# Mutating a nanobody against an EthD domain-containing protein

The target was an EthD domain-containing protein from Pseudomonadota, and its sequence may represent one domain of a larger protein.

Target sequence: MSASLVILATRPPEWSREQFTTWWRSEHADYAKKLPGLAAYRHGEVTFDYDHPEGPAWDGHAVLTFASREVLDAALRSPEWAAAVAHVGKMKGKRIALITDEVDLLARTTR

The binder was a 113-residue nanobody, numbered here sequentially along its chain rather than by an antibody scheme.

Starting design: DVQLVESGGGLVQPGGSLRLSCAASESISRIYNMAWYRQGPGEQRELVAVITLAGFAAYADSVKGRFTISRDNAKNMVYLLMSNLRPEDTAVYYCNRGWFGPWGQGTQVTVSS

Here is the predicted structure of the unmutated complex.
């Protein structure tokens, strides 16, 4: 069963959403792409928040998928993970990080 | 709720050393990364060092070669050994688990001749 690290994030207050998304998808993503065993890596920009229609509480999310929980655990213990966390640097914002077991319900067959 | 308490700060001359300690209220043996941050007067809080469960560390460029982060999971402690301190290292230092959760009071480090 594949396992994913799911991250929700907010941007630094001095950045626009576009600046944050560009940084996260480019400079920062290069660090995350180096994680050992990373099998899939997706980003989403939040464009609407059902609970906060006046302005989203979160700016974006990332999903980092690994072949198993064991592979994910090794990645989060790696020097590549340390480097990715350090790359956040002075950028402030909230982060929620969750580890999930994932099943792709549309991949080959649907029940 | 994990509470983190920083200690070990103080006044030191340039070139001096300090060891900061971070005591956690709960086990850190399941926390993938622990980190030290600092905030100087009028500045944003910045990451100084991070360490993974396996002991791999990364550092801000400004402190590489001078600071060493370590963790003792059995004692629920995180340390920052600071050597060859400079006036620009003057800040309140905080430990945290990767920007997550509330921040503690921090510990003041002042480097002054």
């Amino acid at each position: 069963m594949s396992a994913s690290l799911v991250i929700l994030a907010t941007r630094p207050p001095e950045w626009s959403r576009e600046q944050f998304t560009t940084w996260w998808r480019s400079e920062h993503a290069d660090y995350a792409k180096k994680l050992p065993g990373l099998a899939a890596y997706r980003h989403g920009e939040v464009t609407f928040d059902y609970d906060h229609p006046e302005g989203p509480a979160w700016d974006g999310h990332a999903v980092l998928t690994f072949a198993s929980r064991e592979v994910l655990d090794a990645a989060l213990r790696s020097p590549e993970w340390a480097a990715a966390v350090a790359h956040v640097g002075k950028m402030k914002g909230k982060r929620i990080a969750l580890i999930t077991d994932e099943v792709d319900l549309l991949a080959r067959t649907t029940r | 709720d994990v509470q983190l308490v920083e200690s070990g700060g103080g006044l030191v001359q340039p070139g001096g050393s300090l060891r900061l300690s971070c005591a956690a209220s709960e086990s850190i043996s399941r926390i993938y990364n622990m980190a030290w941050y600092r905030q100087g007067p009028g500045e944003q809080r910045e990451l100084v060092a991070v360490i993974t469960l396996a002991g791999f560390a990364a550092y801000a460029d400004s402190v590489k070669g001078r600071f060493t982060i370590s963790r003792d999971n059995a004692k629920n402690m995180v340390y920052l050994l600071m050597s060859n301190l400079r006036p620009e290292d003057t800040a309140v230092y905080y430990c945290n688990r990767g920007w997550f959760g509330p921040w503690g009071q921090g510990t003041q480090v002042t480097v002054s001749s």

The site on the target was largely helical, running from R69 to A86, with loop residues and strand residues such as R95, A97 and I99 alongside. In the starting design, the binder's CDR1 hydrogen-bonded to target R69, D73 and W81, while CDR2 covered the stretch from R77 to V85. CDR3 touched target V88, and the framework reached from A86 toward K92 and out to E14.

All structures and binding outcomes here were predicted by computer, and none was measured in an assay. Each mutant was made from the running best and compared with it. Mutations always refer to the binder.

## 1. N33E

With N33E, recognition of the target was predicted to improve. In CDR1, asparagine had hydrogen-bonded to target W81. Glutamate kept a hydrogen bond and also lay against the tryptophan, so its extra methylene group probably allowed a closer fit. N33E was carried forward.

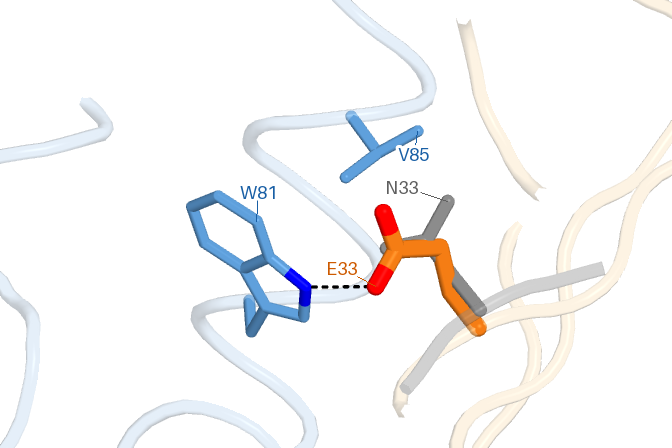
N33E beside target W81 and V85, with the old side chain in gray, the new one in orange and target residues in blue. The close-ups each come from a single predicted structure, whose polar contacts are dashed; the discussion ignores those that don't recur across predictions.

## 2. F56I

When introduced into this binder, F56I greatly impaired predicted binding. Both side chains at this CDR2 position rested on target S78 and P79. Elsewhere, binder E33 gained contact with target V85, and binder F100 moved from target A97 to K94. Aromatic rings stack well against proline, and branched isoleucine may have been a poor substitute for that flat face. The mutation was discarded.

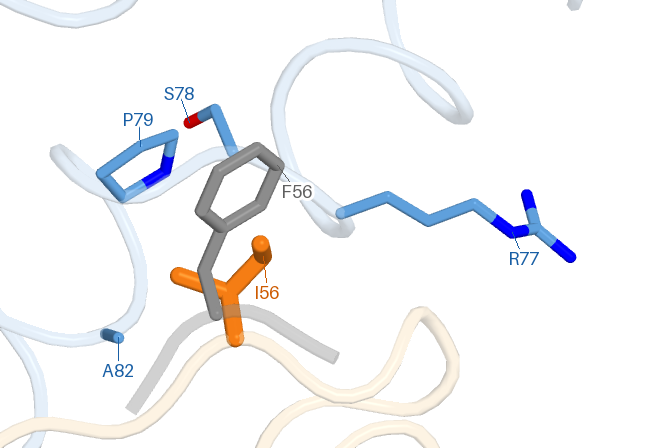
F56I with target R77, S78, P79 and A82.

## 3. W99Y

The W99Y mutant was predicted to be about as good a binder as the running best. In the N33E background, this CDR3 tryptophan leaned on target R95, and tyrosine did the same. Either ring can lie along an arginine side chain, which may explain the tolerance. W99 was retained.

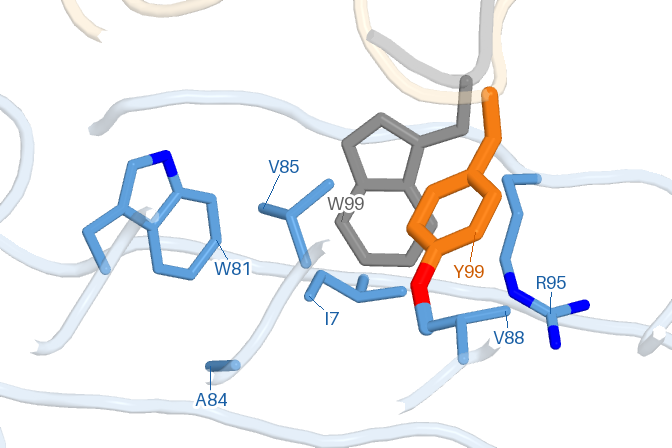
W99Y among target I7, W81, A84, V85, V88 and R95.

## 4. F56D

The computed effect of F56D on binding was strongly unfavorable. Aspartate still reached target P79 but lost the contact that phenylalanine had made with S78. A short, charged side chain offers proline little nonpolar surface and is costly to shield from water, which probably contributed. F56 stayed.

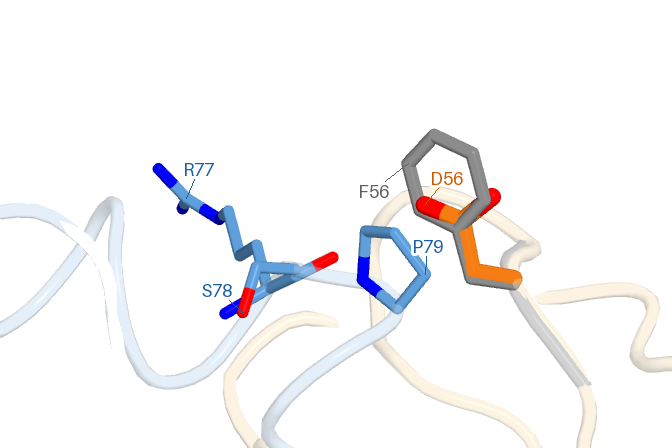
F56D beside target R77, S78 and P79.

## 5. F56Q/W99V

When F56Q/W99V was put into the binder, predicted affinity fell. Glutamine preserved the contacts with target S78 and P79, while valine kept target R95 and added V88. Touching the same residues was evidently not enough. The loss of either aromatic ring could have been responsible, and the pair was not kept.

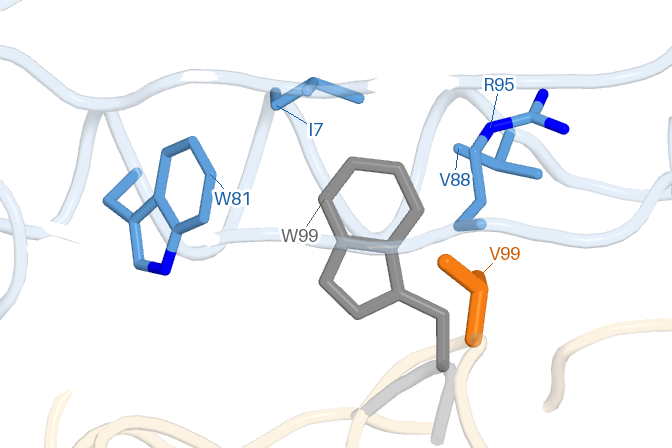
W99V with target I7, W81, V88 and R95.

## 6. F56L/A57P

For F56L/A57P, the prediction was much worse binding. Binder F56 had covered target S78 and P79, and A57 had only grazed target A82. The mutant could not be placed reliably on the target, so its contacts were unknown. Leucine removed the ring and proline may have strained the CDR2 backbone, but their effects could not be separated. Both were dropped.

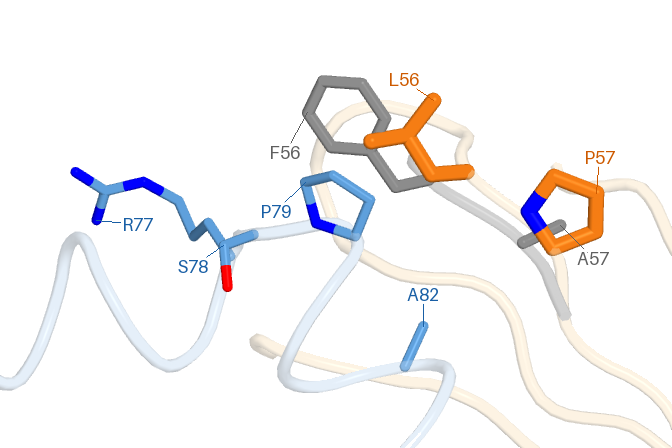
F56L/A57P with target R77, S78, P79 and A82.

## 7. A54G/G98V

With A54G/G98V, recognition of the target was expected to improve. In CDR2, alanine had rested against target R77, which glycine scarcely reached. In CDR3, G98 had made no steady contact, whereas valine met target V85. Binder W99 gained contact with target A97 as binder F100 lost it, and the framework hydrogen bond from Q44 to target E14 disappeared.

The new valine pairing could have added hydrophobic contact, and glycine could have relaxed CDR2, but neither mutation was tested alone. The running best became N33E/A54G/G98V.

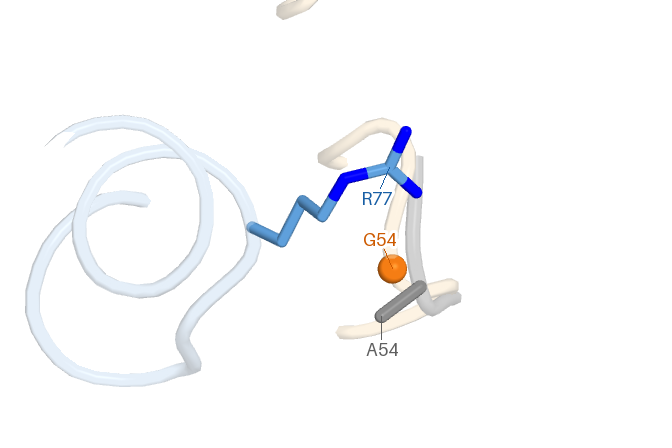
A54G beside target R77.

## 8. Y32R/V50L

Introducing Y32R/V50L severely impaired modelled binding. In CDR1, Y32 had hydrogen-bonded to target R69 and D73 and nestled against D73, L76 and I99. Arginine formed a salt bridge with D73 and kept L76, but it lost I99 and brought a positive charge close to R69.

In CDR2, leucine kept valine's contacts with target V85 and A86 but lost A82, and binder T52 lost both its side-chain contact and its backbone hydrogen bond with target R77. Charge repulsion, a displaced CDR2 or both may have outweighed the salt bridge. The pair was discarded.

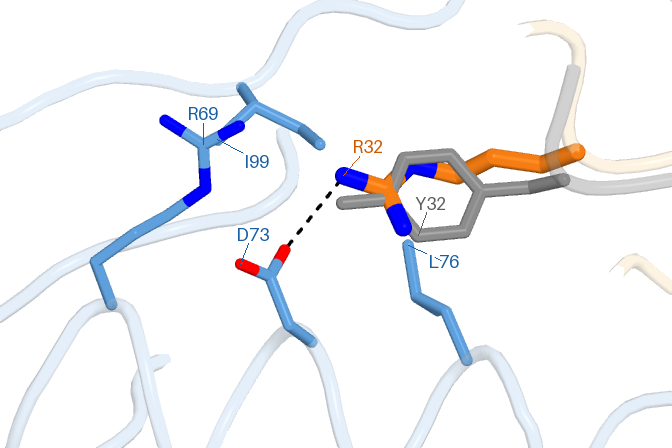
Y32R with target R69, D73, L76 and I99.

## 9. G54R

The G54R mutant was predicted to be a far worse binder than the running best. Glycine had sat at the edge of contact with target R77, and with arginine no dependable binding arrangement emerged. Crowding, repulsion from R77 and lost backbone freedom were all possible causes. G54 stayed.

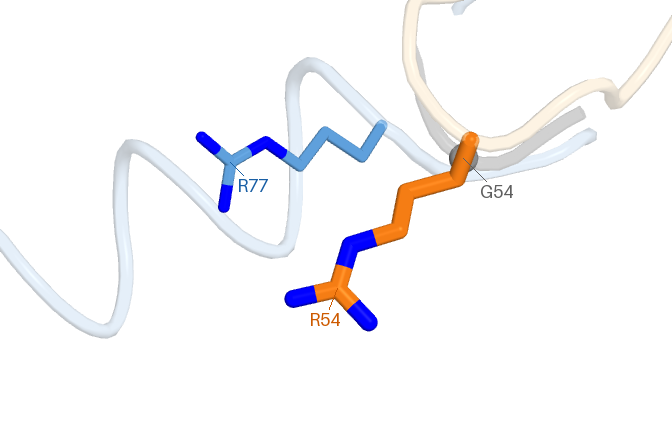
G54R next to target R77.

## 10. Y32V/W99Y

The computed effect of Y32V/W99Y was highly unfavorable. Valine at position 32 touched only target L76, giving up the hydrogen bonds to R69 and D73 and the contact with I99. In this background, binder W99 lay against target I7, W81, R95 and A97, and tyrosine kept all but I7. Since W99Y had been neutral in an earlier background, Y32V was the likelier cause. Neither was kept.

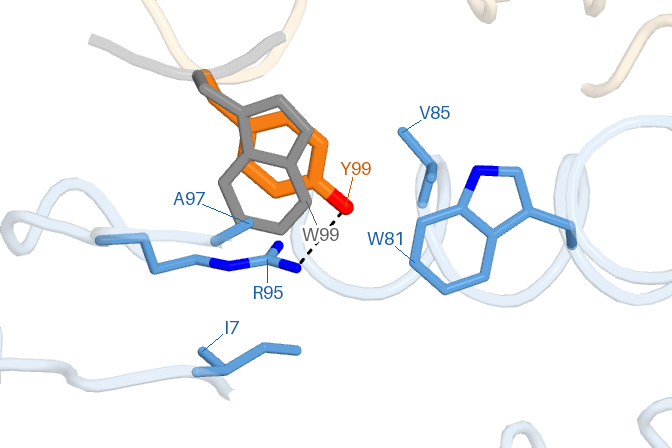
W99Y among target I7, W81, V85, R95 and A97.

## 11. V50T

When V50T was put into the binder, predicted affinity fell sharply. Valine had sat on a nonpolar patch formed by target A82, V85 and A86, and the mutant gave no trustworthy model of the complex. Threonine has nearly the same shape but replaces a methyl group with a hydroxyl, suggesting that the patch needed a fully nonpolar partner. V50 was retained.

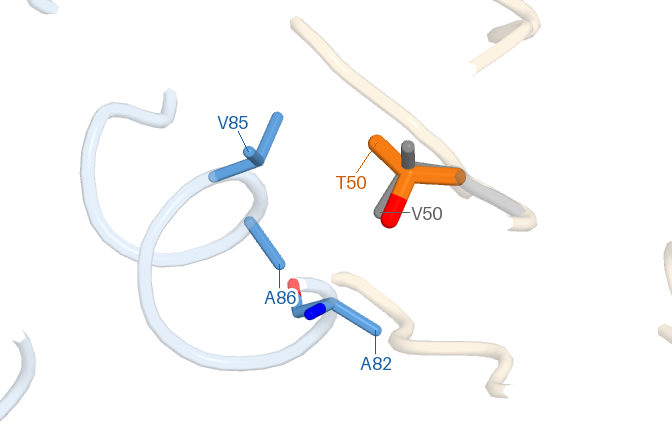
V50T, laid onto the earlier design's pose, with target A82, V85 and A86.

## 12. E33T/W99Y

For E33T/W99Y, the prediction was essentially no difference in binding. Threonine lost glutamate's hydrogen bond and close contact with target W81, merely brushing W81 and V85. Tyrosine again kept target W81, R95 and A97 but not I7. The contacts did not explain why these losses cost so little, though the result implied that the E33 hydrogen bond was dispensable here. The running best was unchanged.

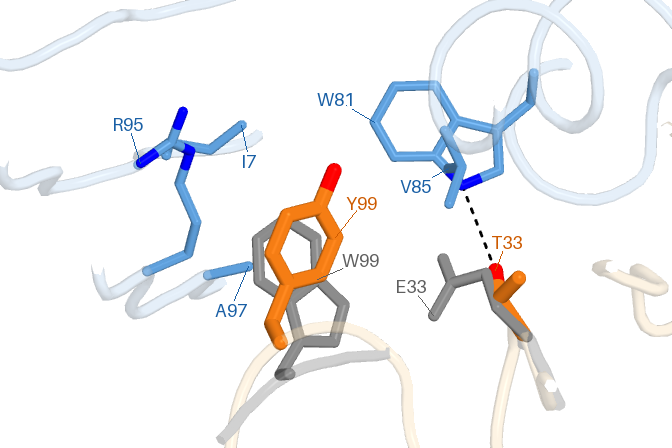
E33T/W99Y with target I7, W81, V85, R95 and A97.

## 13. L53D/V98M

With L53D/V98M, recognition of the target was predicted to deteriorate greatly. In CDR2, leucine had lain against target R77, and aspartate replaced that contact with a salt bridge. Methionine kept valine's contact with target V85, but neighboring binder W99 lost target I7. An exposed salt bridge may have been poor compensation for nonpolar contact, or methionine may have unsettled CDR3. Both were dropped.

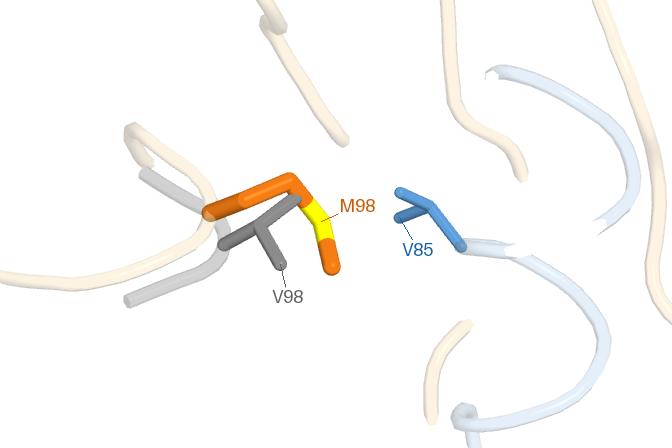
V98M beside target V85.

## 14. A58I

When introduced into CDR2, A58I greatly impaired predicted binding. Alanine had touched target A82, and isoleucine extended to A83 and A86 as well. However, binder V50 lost target A82, and binder Y32 lost its hydrogen bond to target R69. The larger side chain probably acted as a wedge, gaining local contact while disturbing the wider fit. A58 stayed.

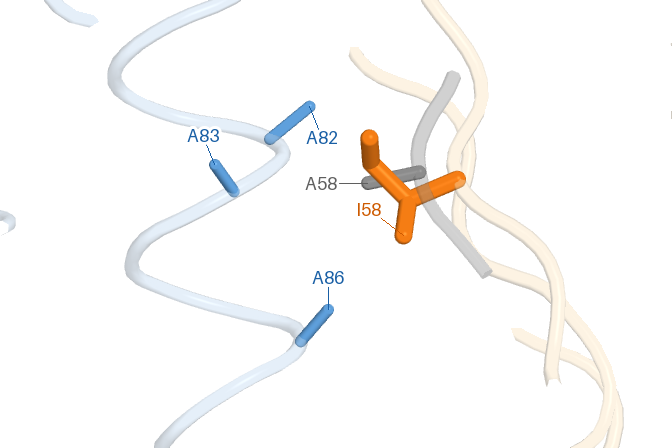
A58I against target A82, A83 and A86.

## 15. G54E

The G54E mutant was modelled as a much worse binder than the running best. Glutamate lay against target R77, which glycine had hardly reached, but formed no salt bridge. Because arginine had also fared badly here, the sign of the charge could not explain both results. Bulk or lost backbone freedom was a more consistent explanation, and G54 was retained.

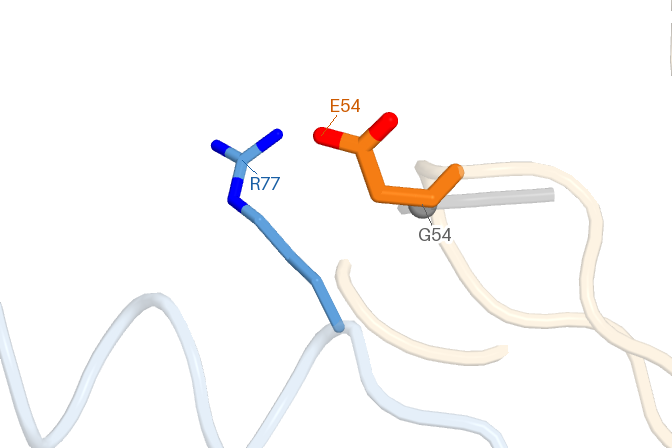
G54E next to target R77.

## 16. L53N/V98F

The predicted effect of L53N/V98F was unfavorable. Asparagine kept only a trace of leucine's contact with target R77. Phenylalanine reached target V88 in addition to V85, while binder V50 lost target A82. Weaker contact at position 53 or crowding at position 98 could have accounted for the decline, and the pair was not kept.

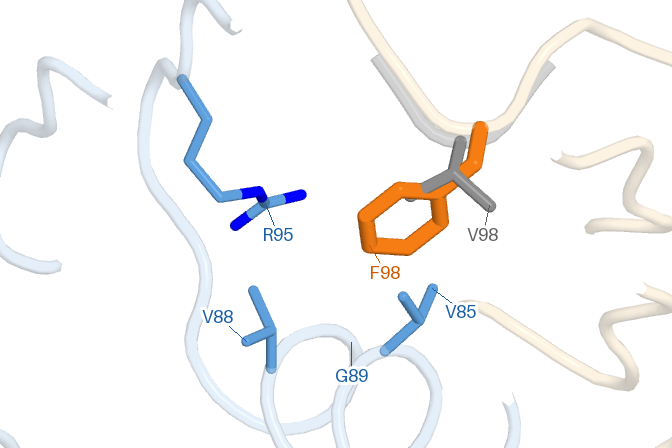
V98F with target V85, V88, G89 and R95.

## 17. E33I/L53D

When E33I/L53D was put into the binder, expected affinity fell steeply. Isoleucine gave up glutamate's interactions with target W81 and touched V85 instead, while binder V50 lost target V85 and A86. Aspartate both lay against target R77 and formed a salt bridge with it. Isoleucine may have displaced V50, but L53D had also appeared in an earlier poor mutant, so either could have contributed. Both were discarded.

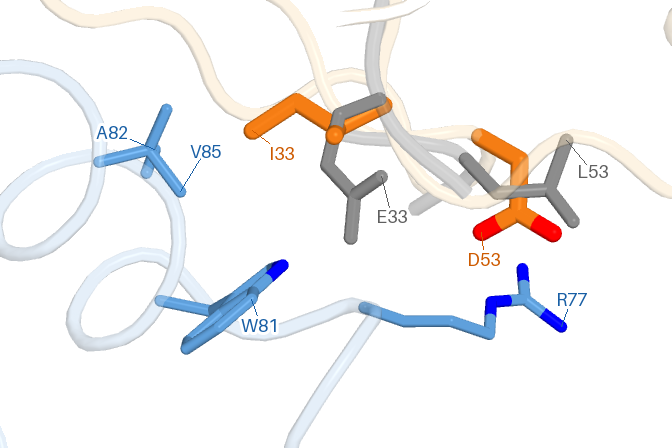
E33I/L53D with target R77, W81, A82 and V85.

## 18. V50T/F56Y

For V50T/F56Y, the prediction was far worse binding. Binder V50 had covered target A82, V85 and A86, and F56 had covered S78 and P79, but the mutant's position on the target was too uncertain to assign contacts. V50T alone had caused a similar decline, so this result said little about tyrosine at position 56. The pair was dropped.

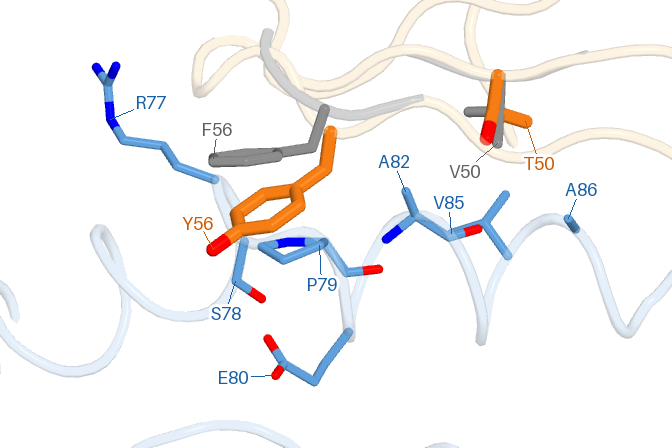
V50T/F56Y, laid onto the earlier design's pose, with target R77, S78, P79, E80, A82, V85 and A86.

## The best design

The best design overall was N33E/A54G/G98V. It was predicted to bind far better than the starting design, and its interface was modelled with confidence.

Final design: DVQLVESGGGLVQPGGSLRLSCAASESISRIYEMAWYRQGPGEQRELVAVITLGGFAAYADSVKGRFTISRDNAKNMVYLLMSNLRPEDTAVYYCNRVWFGPWGQGTQVTVSS

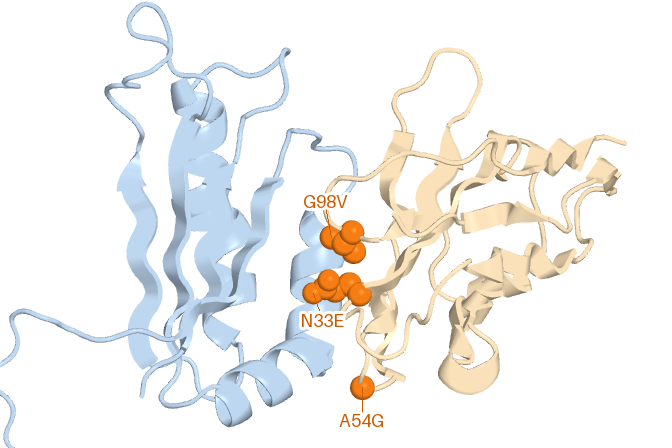
The whole final complex, with the target in pale blue, the binder in pale orange and the side chains that differ from the start as orange spheres.

## What the predictions favored at this site

The predictions favored a closely fitted, mostly nonpolar CDR2. Binder V50 suited the patch of target A82, V85 and A86, and F56 suited S78 and P79, probably through its flat ring. Small residues were favored at binder positions 54 and 58. Target R77 was met by L53 and by a hydrogen bond from T52 to its backbone, although T52 was never varied and L53 changed only in pairs.

In CDR1, binder Y32 combined hydrogen bonds to target R69 and D73 with contact on L76 and I99, and both paired mutants that removed it fared badly. Glutamate was preferred to asparagine at position 33, facing target W81, though threonine was tolerated alongside W99Y. In CDR3, the favored design placed V98 on target V85 and an aromatic residue at position 99 against W81, R95 and A97, with tyrosine apparently serving as well as tryptophan.

The predictions argued against a polar group at binder position 50, loss of the ring at 56, long charged side chains at 54 and added bulk at 58. Mutants that gained a salt bridge to target D73 or R77 all ranked much lower, though each carried a second mutation. Overall, the predictions favored additions that preserved the fit of Y32, V50 and F56.